Researcher: The target is a Rieske domain-containing protein from an unclassified Chloroflexota bacterium: MTLTSGFATGLRPDQVQPGSVQVVTVDGRSLCIGLTEDGEWGAIDNVCTHDGGVLGTGELDGNAVECPRHGARFDLFSGRVLALPAVRPVRAYPARVEGEQLVVELP

The starting design is an 81-residue minibinder: GRKFTIEELERYLEEAVKSALGADAESVEYLIEIGERQAEKLKRDRERAYEILERYLRILLEEHPDEEARRRVRRYLERRR

Co-folded model of the target and the binder:
């Protein structure tokens, strides 16, 4: 029952290094967008729930986004916490390739 | 991505507990669950890891302003022993 809209990110699939995350602003929302080594895209809120660290400036280890401040980890696809010190999840957003660009679904 | 150590667990727990003192009971419950999962990963140090987890959780039991949060910690600690 929740309506969402697809927003173009400005990222082309061939311009992003697998195994990385980056900061992308989409429709005024700051997101951590990543591409796994396996070629799967994910998008989560960019703000670590522990201390406000900028997740898109961190590292991606498998599916785990690691906050650069204290090492909290979040699942790139679900936003759930994988490692302390964070305890609250971040919101995750569906991501898909449409044509030649990555699109995320925002509420 | 390096090997997770007992020293890292202790550091992470210290940060998590400081944050949890200002958070609700649901956040405390998440801390317990995640902390337990991380302690289990420390094979040879598992017993000591659980002792450290319990030590930090007792800070919440003694200092958390929310009675429900304290009750959840107490319940966990009592089930451990």
């Amino acid at each position: 029952m929740t309506l969402t809209s697809g927003f173009a990110t400005g990222l082309r699939p061939d311009q992003v290094q697998p195994g990385s995350v980056q900061v992308v602003t989409v429709d005024g929302r700051s997101l951590c967008i990543g591409l796994t080594e396996d070629g799967e895209w994910g998008a989560i809120d960019n703000v670590c729930t522990h201390d406000g660290g900028v997740l898109g400036t961190g590292e991606l280890d498998g599916n785990a986004v690691e906050c650069p401040r204290h090492g909290a980890r979040f699942d790139l696809f679900s936003g759930r916490v994988l490692a302390l010190p964070a305890v609250r999840p971040v919101r995750a957003y569906p991501a898909r390739v449409e044509g030649e660009q990555l699109v995320v679904e925002l509420p | 991505g390096r090997k997770f150590t007992i020293e890292e667990l202790e550091r992470y727990l210290e940060e998590a507990v400081k944050s949890a003192l200002g958070a609700d009971a649901e956040s405390v419950e998440y801390l317990i669950e995640i902390g337990e999962r991380q302690a289990e990963k420390l094979k040879r140090d598992r017993e000591r890891a659980y002792e450290i987890l319990e030590r930090y959780l007792r800070i919440l039991l003694e200092e958390h302003p929310d009675e429900e949060a304290r009750r959840r910690v107490r319940r966990y600690l009592e089930r451990r022993r």

How does it sit on the target?

Modeller: All structures and binding changes here are computed predictions, not laboratory measurements. Two binder helices lie against target loops. On helix 1, Tyr12, Leu13, Glu15 and Ala16 cover target Leu84 and Pro85, while Ser19 hydrogen-bonds to target His50. On helix 2, Tyr30, Leu31, Ile34 and Gln38 meet a hydrophobic patch that includes target Val81, Ala83, Leu84 and Val87. Binder Asp24 and Glu26 form salt bridges with target Arg88.

Researcher: Tyr12 rests on target Leu84 and Pro85, while Gln38 touches target Ala83 and hydrogen-bonds to the Leu84 backbone. Does the Tyr12Arg + Gln38Trp variant enhance predicted binding?

Modeller: Yes, it enhances predicted binding and becomes the parent sequence, on which further mutations are made. Arg12 hydrogen-bonds to the backbone of target Gly71 and Leu84, and Trp38 lies against target Ala83 and Leu84. Arginine may tie two target segments together while tryptophan covers nonpolar surface, but their contributions cannot be separated.

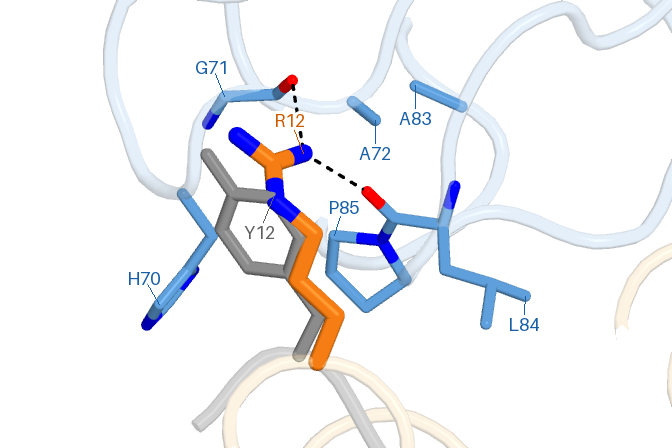
Tyr12Arg near target Gly71, Leu84 and Pro85, with the old side chain gray, the new one orange and target residues blue. Only one of the repeated predictions is pictured each time, with dashes for its possible hydrogen bonds; a bond that most other predictions lack is treated as absent in the text.

Researcher: Glu15 touches target His50, His70 and Pro85, and Glu26 pairs with target Arg88. Is Glu15Asn + Glu26Tyr a gain-of-affinity change in the model?

Modeller: No, predicted affinity falls sharply, and the binder has no reliable placement. Losing the salt bridge may matter, though either mutation could be responsible.

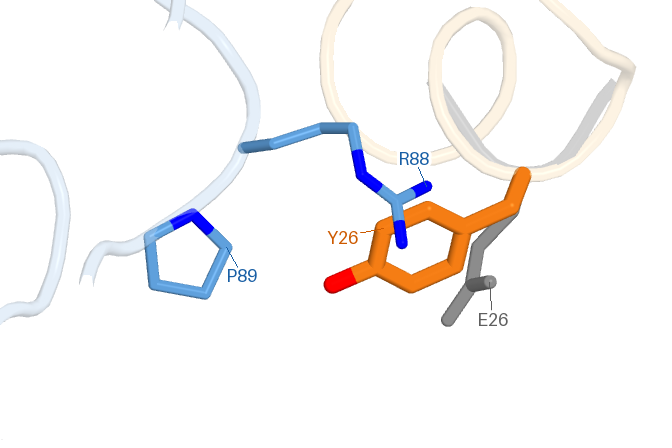
Glu26Tyr beside target Arg88 and Pro89, with the variant overlaid on the parent's pose.

Researcher: Arg12 bridges the backbones of target Gly71 and Leu84. Explain what Arg12Val + Glu26Tyr, which also replaces the acid facing target Arg88, does to binding.

Modeller: It severely impairs predicted binding, leaving the pose uncertain. Valine's side chain cannot donate hydrogen bonds and tyrosine has no negative charge, so two polar links are probably lost.

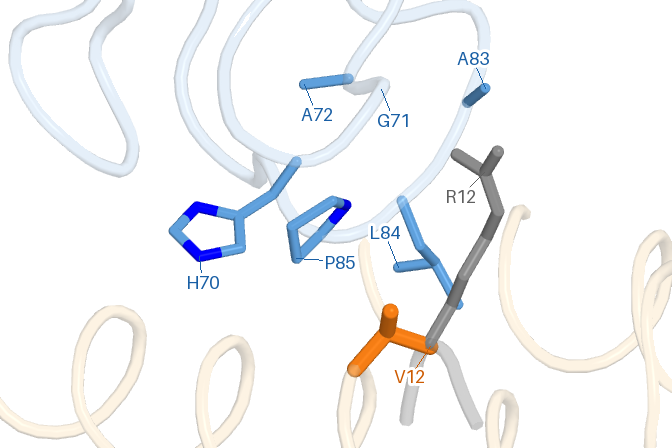
Arg12Val near target Gly71, Leu84 and Pro85.

Researcher: Leu31 sits against target Val87. Does Arg12Asp + Leu31Met, changing it along with the backbone-binding arginine, enhance modelled binding?

Modeller: No, it greatly reduces modelled binding, and no dependable arrangement emerges. A short, negative aspartate should suit backbone carbonyls poorly, although methionine may share the blame.

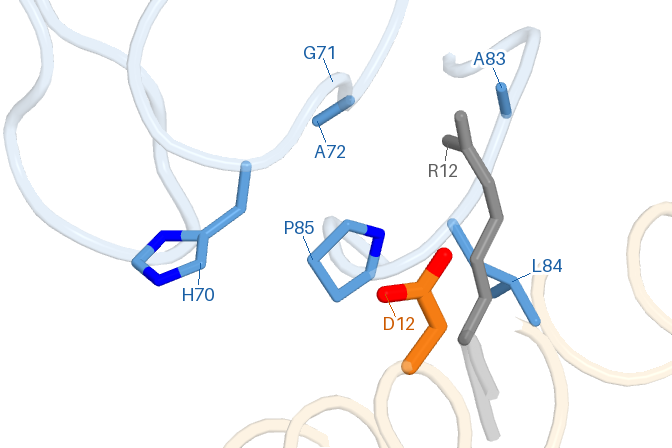
Arg12Asp near target Gly71, Leu84 and Pro85.

Researcher: Arg12Tyr + Glu26Asp restores the starting residue beside target Leu84 and shortens the acid paired with target Arg88. Is that a predicted gain in affinity?

Modeller: No, predicted affinity drops steeply, with no trustworthy pose to inspect. Loss of the arginine's hydrogen bonds is a plausible cause, and aspartate may also lack the reach of glutamate.

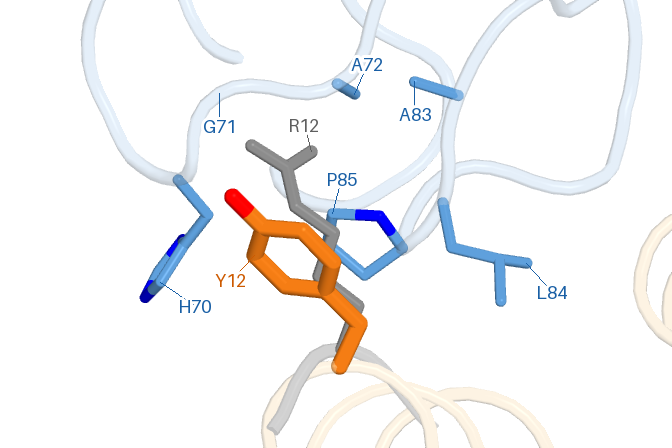
Arg12Tyr overlaid on the parent's pose, near target Gly71, Leu84 and Pro85.

Researcher: Tyr30 lies across target Val87, Arg88 and Pro89, near the Glu26 salt bridge. Explain what Glu26Arg + Tyr30Lys does.

Modeller: It strongly impairs computed binding, and the binder cannot be placed with confidence. Two new positive charges near target Arg88 would be expected to repel it.

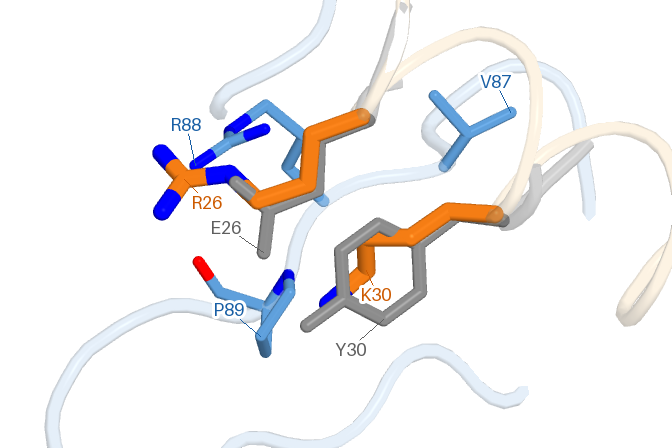
Glu26Arg + Tyr30Lys overlaid on the parent's pose, beside target Val87, Arg88 and Pro89.

Researcher: Does Tyr30Thr alone, removing the ring from those same three target residues, enhance predicted binding?

Modeller: Yes, it greatly enhances predicted binding and becomes the parent sequence. Thr30 contacts target Val81 and Val87. Binder Ser27 trades its hydrogen bond with target Arg88 for one to the Val87 backbone, and binder Ile34 exchanges target Val87 for Leu82. The small, branched threonine seems to let helix 2 settle more snugly.

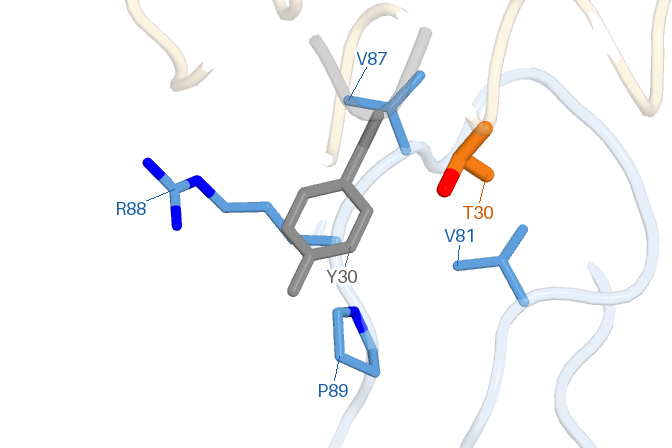
Tyr30Thr among target Val81, Val87, Arg88 and Pro89.

Researcher: Ala16 nestles against target Leu84 and Pro85. Is Ala16Trp a gain-of-affinity substitution in the model?

Modeller: No, modelled affinity is much lower, and the pose becomes unreliable. A space that accommodates a methyl group probably cannot take an indole ring.

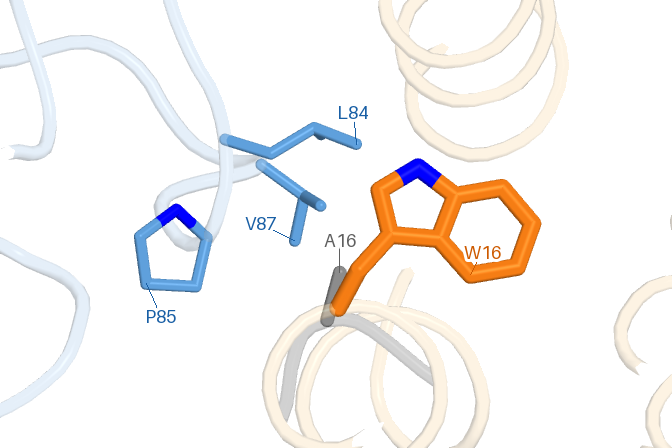
Ala16Trp overlaid on the parent's pose, beside target Leu84, Pro85 and Val87.

Researcher: Ser27 touches target Val87 and hydrogen-bonds to its backbone. Explain what Ser27Phe does.

Modeller: It badly impairs predicted binding. Phe27 reaches target Val87, Arg88 and Pro89, but has no hydroxyl for the hydrogen bond. Touching more residues apparently does not compensate.

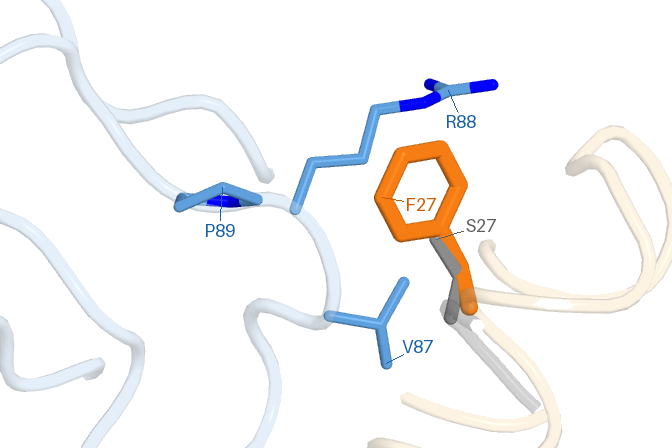
Ser27Phe beside target Val87, Arg88 and Pro89.

Researcher: Arg12 still bonds to target Gly71 and Leu84, whereas Lys41 on helix 2 has no lasting target contact. Does Arg12Tyr + Lys41Glu enhance computed binding?

Modeller: No, it reduces computed binding. Tyr12 touches only target Pro85, binder Leu13 loses target Leu84, and Glu41 remains unengaged. The missing backbone bonds are the likelier cause, though the charge reversal could contribute.

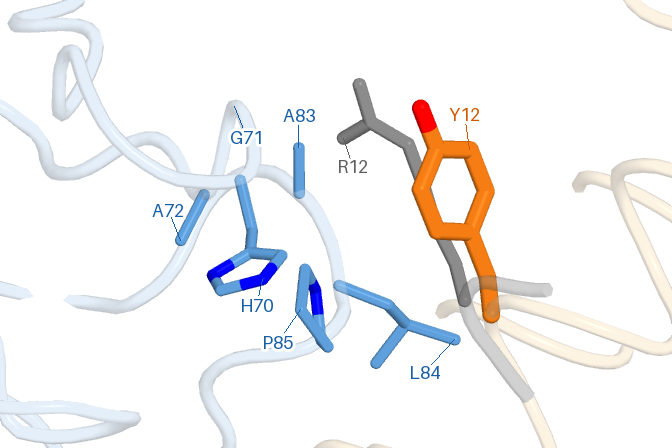
Arg12Tyr near target Gly71, Leu84 and Pro85.

Researcher: Gly1, at the binder's tip, just grazes target Arg73. Is Gly1Trp expected to gain affinity?

Modeller: No, predicted affinity is about the same, so the parent sequence stays. Trp1 lies against target Arg73, but a contact from a presumably mobile terminus may be worth little.

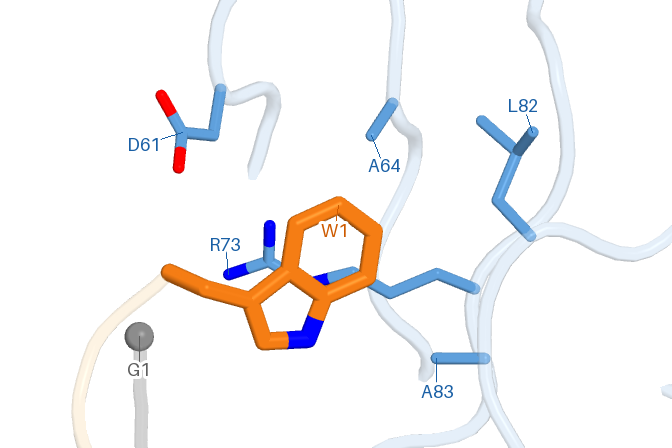
Gly1Trp near target Asp61, Arg73 and Leu82, with the old binder overlaid on the new pose.

Researcher: Gly22 ends helix 1 and only brushes target Arg88. Explain what Gly22Arg does.

Modeller: It leaves modelled binding essentially unchanged and is not kept. Arg22 finds no consistent partner, probably because it points into solvent.

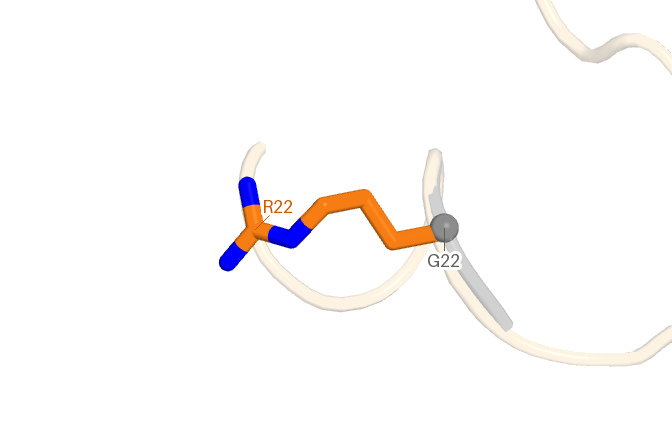
Gly22Arg, with no target residue near enough to draw.

Researcher: Glu15 hydrogen-bonds to target His50 and touches Pro85, while Ala23 in the binder's loop skims target Arg88. Does Glu15Asp + Ala23Ser enhance predicted binding?

Modeller: Yes, predicted binding improves, and both mutations enter the parent sequence. Asp15 contacts target His50 and Pro85 without the hydrogen bond, and Ser23 hardly reaches target Arg88. These contacts do not explain the gain.

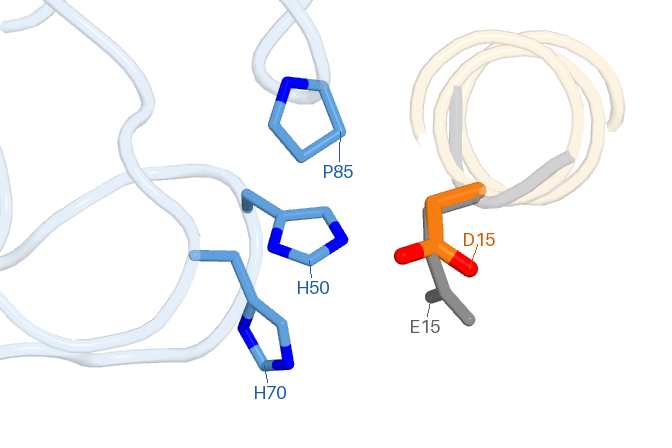
Glu15Asp beside target His50, His70 and Pro85.

Researcher: Arg2, near the binder's tip, has a glancing contact with target Glu66, and Leu13 rests on target Leu84. Is Arg2Pro + Leu13Tyr a modelled gain in affinity?

Modeller: Yes, modelled affinity improves, making this the parent sequence. Pro2 has no regular partner, Tyr13 keeps the contact with target Leu84, and binder Trp38 regains one there, although Asp15 leaves target His50. Fuller enclosure of that leucine may help, but neither mutation can be credited alone.

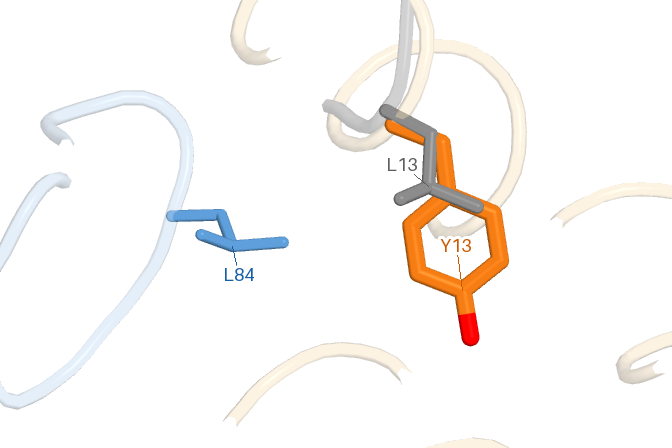
Leu13Tyr beside target Leu84.

Researcher: Leu31 presses against target Val87. Explain what Leu31Ala does.

Modeller: It impairs predicted binding. Ala31 scarcely reaches target Val87, binder Ser27 loses its backbone hydrogen bond, and binder Ala16 and Trp38 lose target Leu84. Leucine's bulk likely supports the surrounding interface too.

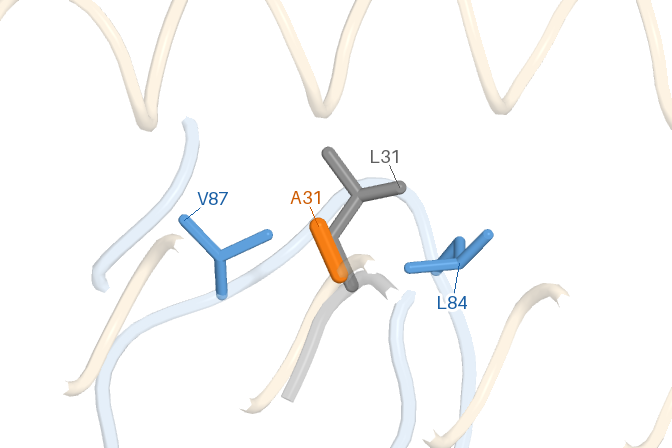
Leu31Ala beside target Leu84 and Val87.

Researcher: Asp15 touches target Pro85, and Ser27 bonds to the backbone of target Val87. Does Asp15Asn + Ser27Asp enhance computed binding?

Modeller: No, it reduces computed binding sharply. Asn15 keeps target Pro85, and Asp27 forms a salt bridge with target Arg88. However, the backbone bond disappears, binder Thr30 loses target Val81, and binder Ile34 loses target Leu82. Together with Ser27Phe, this suggests the site prefers a small hydrogen-bond donor, though Asn15 may contribute.

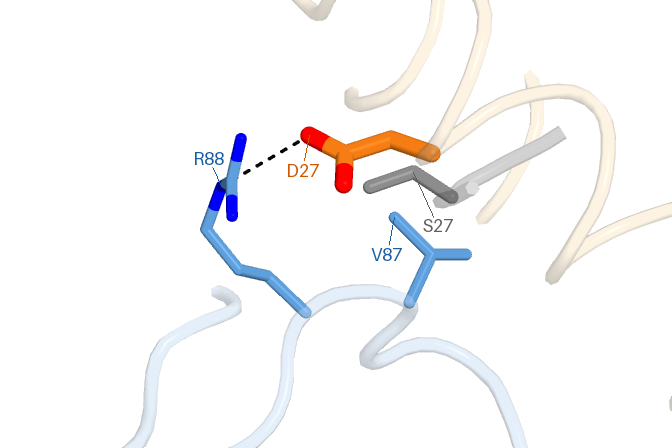
Ser27Asp beside target Val87 and Arg88.

Researcher: Back at the leucine on target Val87, is Leu31Ile a predicted gain-of-affinity substitution?

Modeller: No, predicted affinity is roughly unchanged, and leucine stays. Ile31 touches target Leu84 and Val87, while binder Ser27 loses its backbone bond. The added packing may offset that loss, so the bond does not appear indispensable.

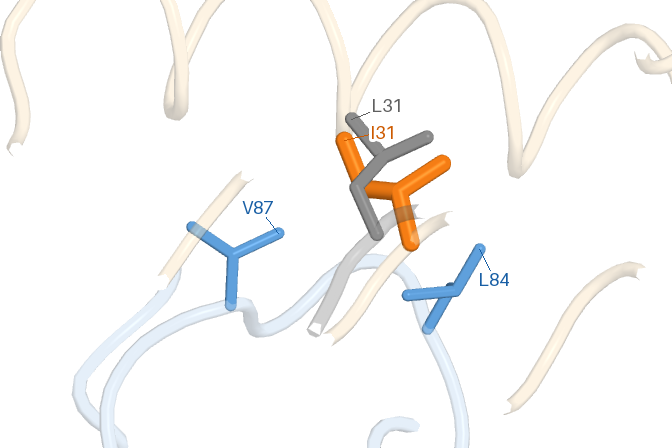
Leu31Ile beside target Leu84 and Val87.

Researcher: Gly35 on helix 2 makes only faint contact with target Leu84. Explain what Gly35Tyr does.

Modeller: It greatly impairs modelled binding. Binder Tyr35 and Leu31 now touch target Leu84, but Trp38 loses both target Ala83 and Leu84. The new ring probably crowds out the tryptophan.

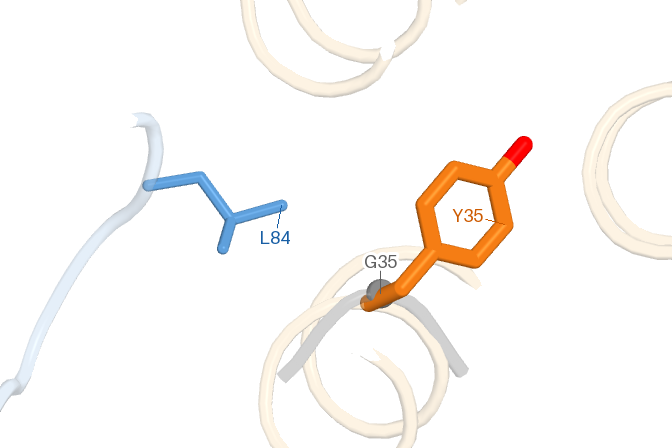
Gly35Tyr beside target Leu84.

Researcher: Arg12 holds the backbones of target Gly71 and Leu84, and Tyr13 leans on that leucine. Does Arg12Asn + Tyr13Ile enhance predicted binding?

Modeller: No, predicted binding is far weaker. Asn12 touches target Leu84 but makes neither hydrogen bond, Ile13 hardly meets it, and binder Trp38 loses it. Both replacements may be too short to maintain the grip.

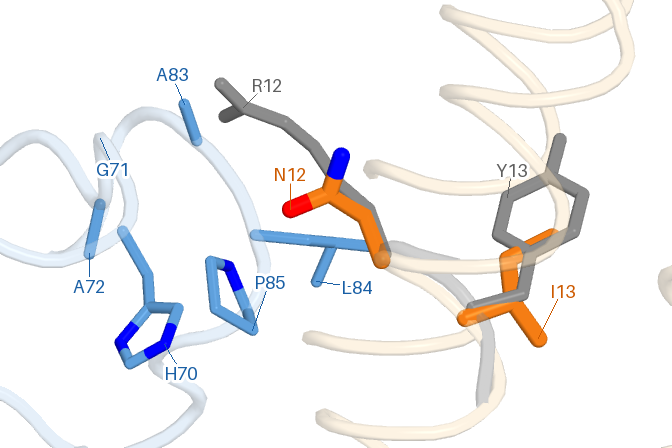
Arg12Asn + Tyr13Ile near target Gly71, Leu84 and Pro85.

Researcher: Which design ranks best overall?

Modeller: The one carrying Arg2Pro + Tyr12Arg + Leu13Tyr + Glu15Asp + Ala23Ser + Tyr30Thr + Gln38Trp. It is predicted to bind far better than the start, with a confidently modelled interface: GPKFTIEELERRYEDAVKSALGSDAESVETLIEIGERWAEKLKRDRERAYEILERYLRILLEEHPDEEARRRVRRYLERRR

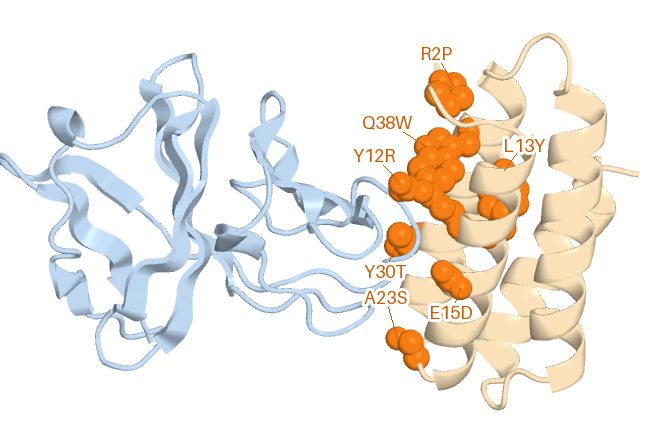
The final complex, with the target pale blue, the binder pale orange and side chains that differ from the start as orange spheres.

Researcher: What does this target want from a binder?

Modeller: The predictions favor a close fit around the target loop from Val81 to Arg88, secured by hydrogen bonds to backbone. On the binder, that means a long donor, arginine, at 12 for target Gly71 and Leu84, and a small one, serine, at 27 for target Val87. Binder Tyr13, Ala16, Ile34 and Trp38 surround target Leu84 with nonpolar surface. Target Val87 is best served by a compact threonine at binder position 30 and leucine or isoleucine at 31. At the edges, binder Asp15 meets target Pro85 and binder Ser23 meets target Arg88.

The predictions disfavor large rings at binder positions 16, 27, 30 and 35, and trimming 31 to alanine. Every variant replacing Arg12 or Glu26 also ranks lower, including one placing positive charges near target Arg88, though each carries a second mutation. An added contact or salt bridge seems to offer little when it disturbs the fit around the central loop.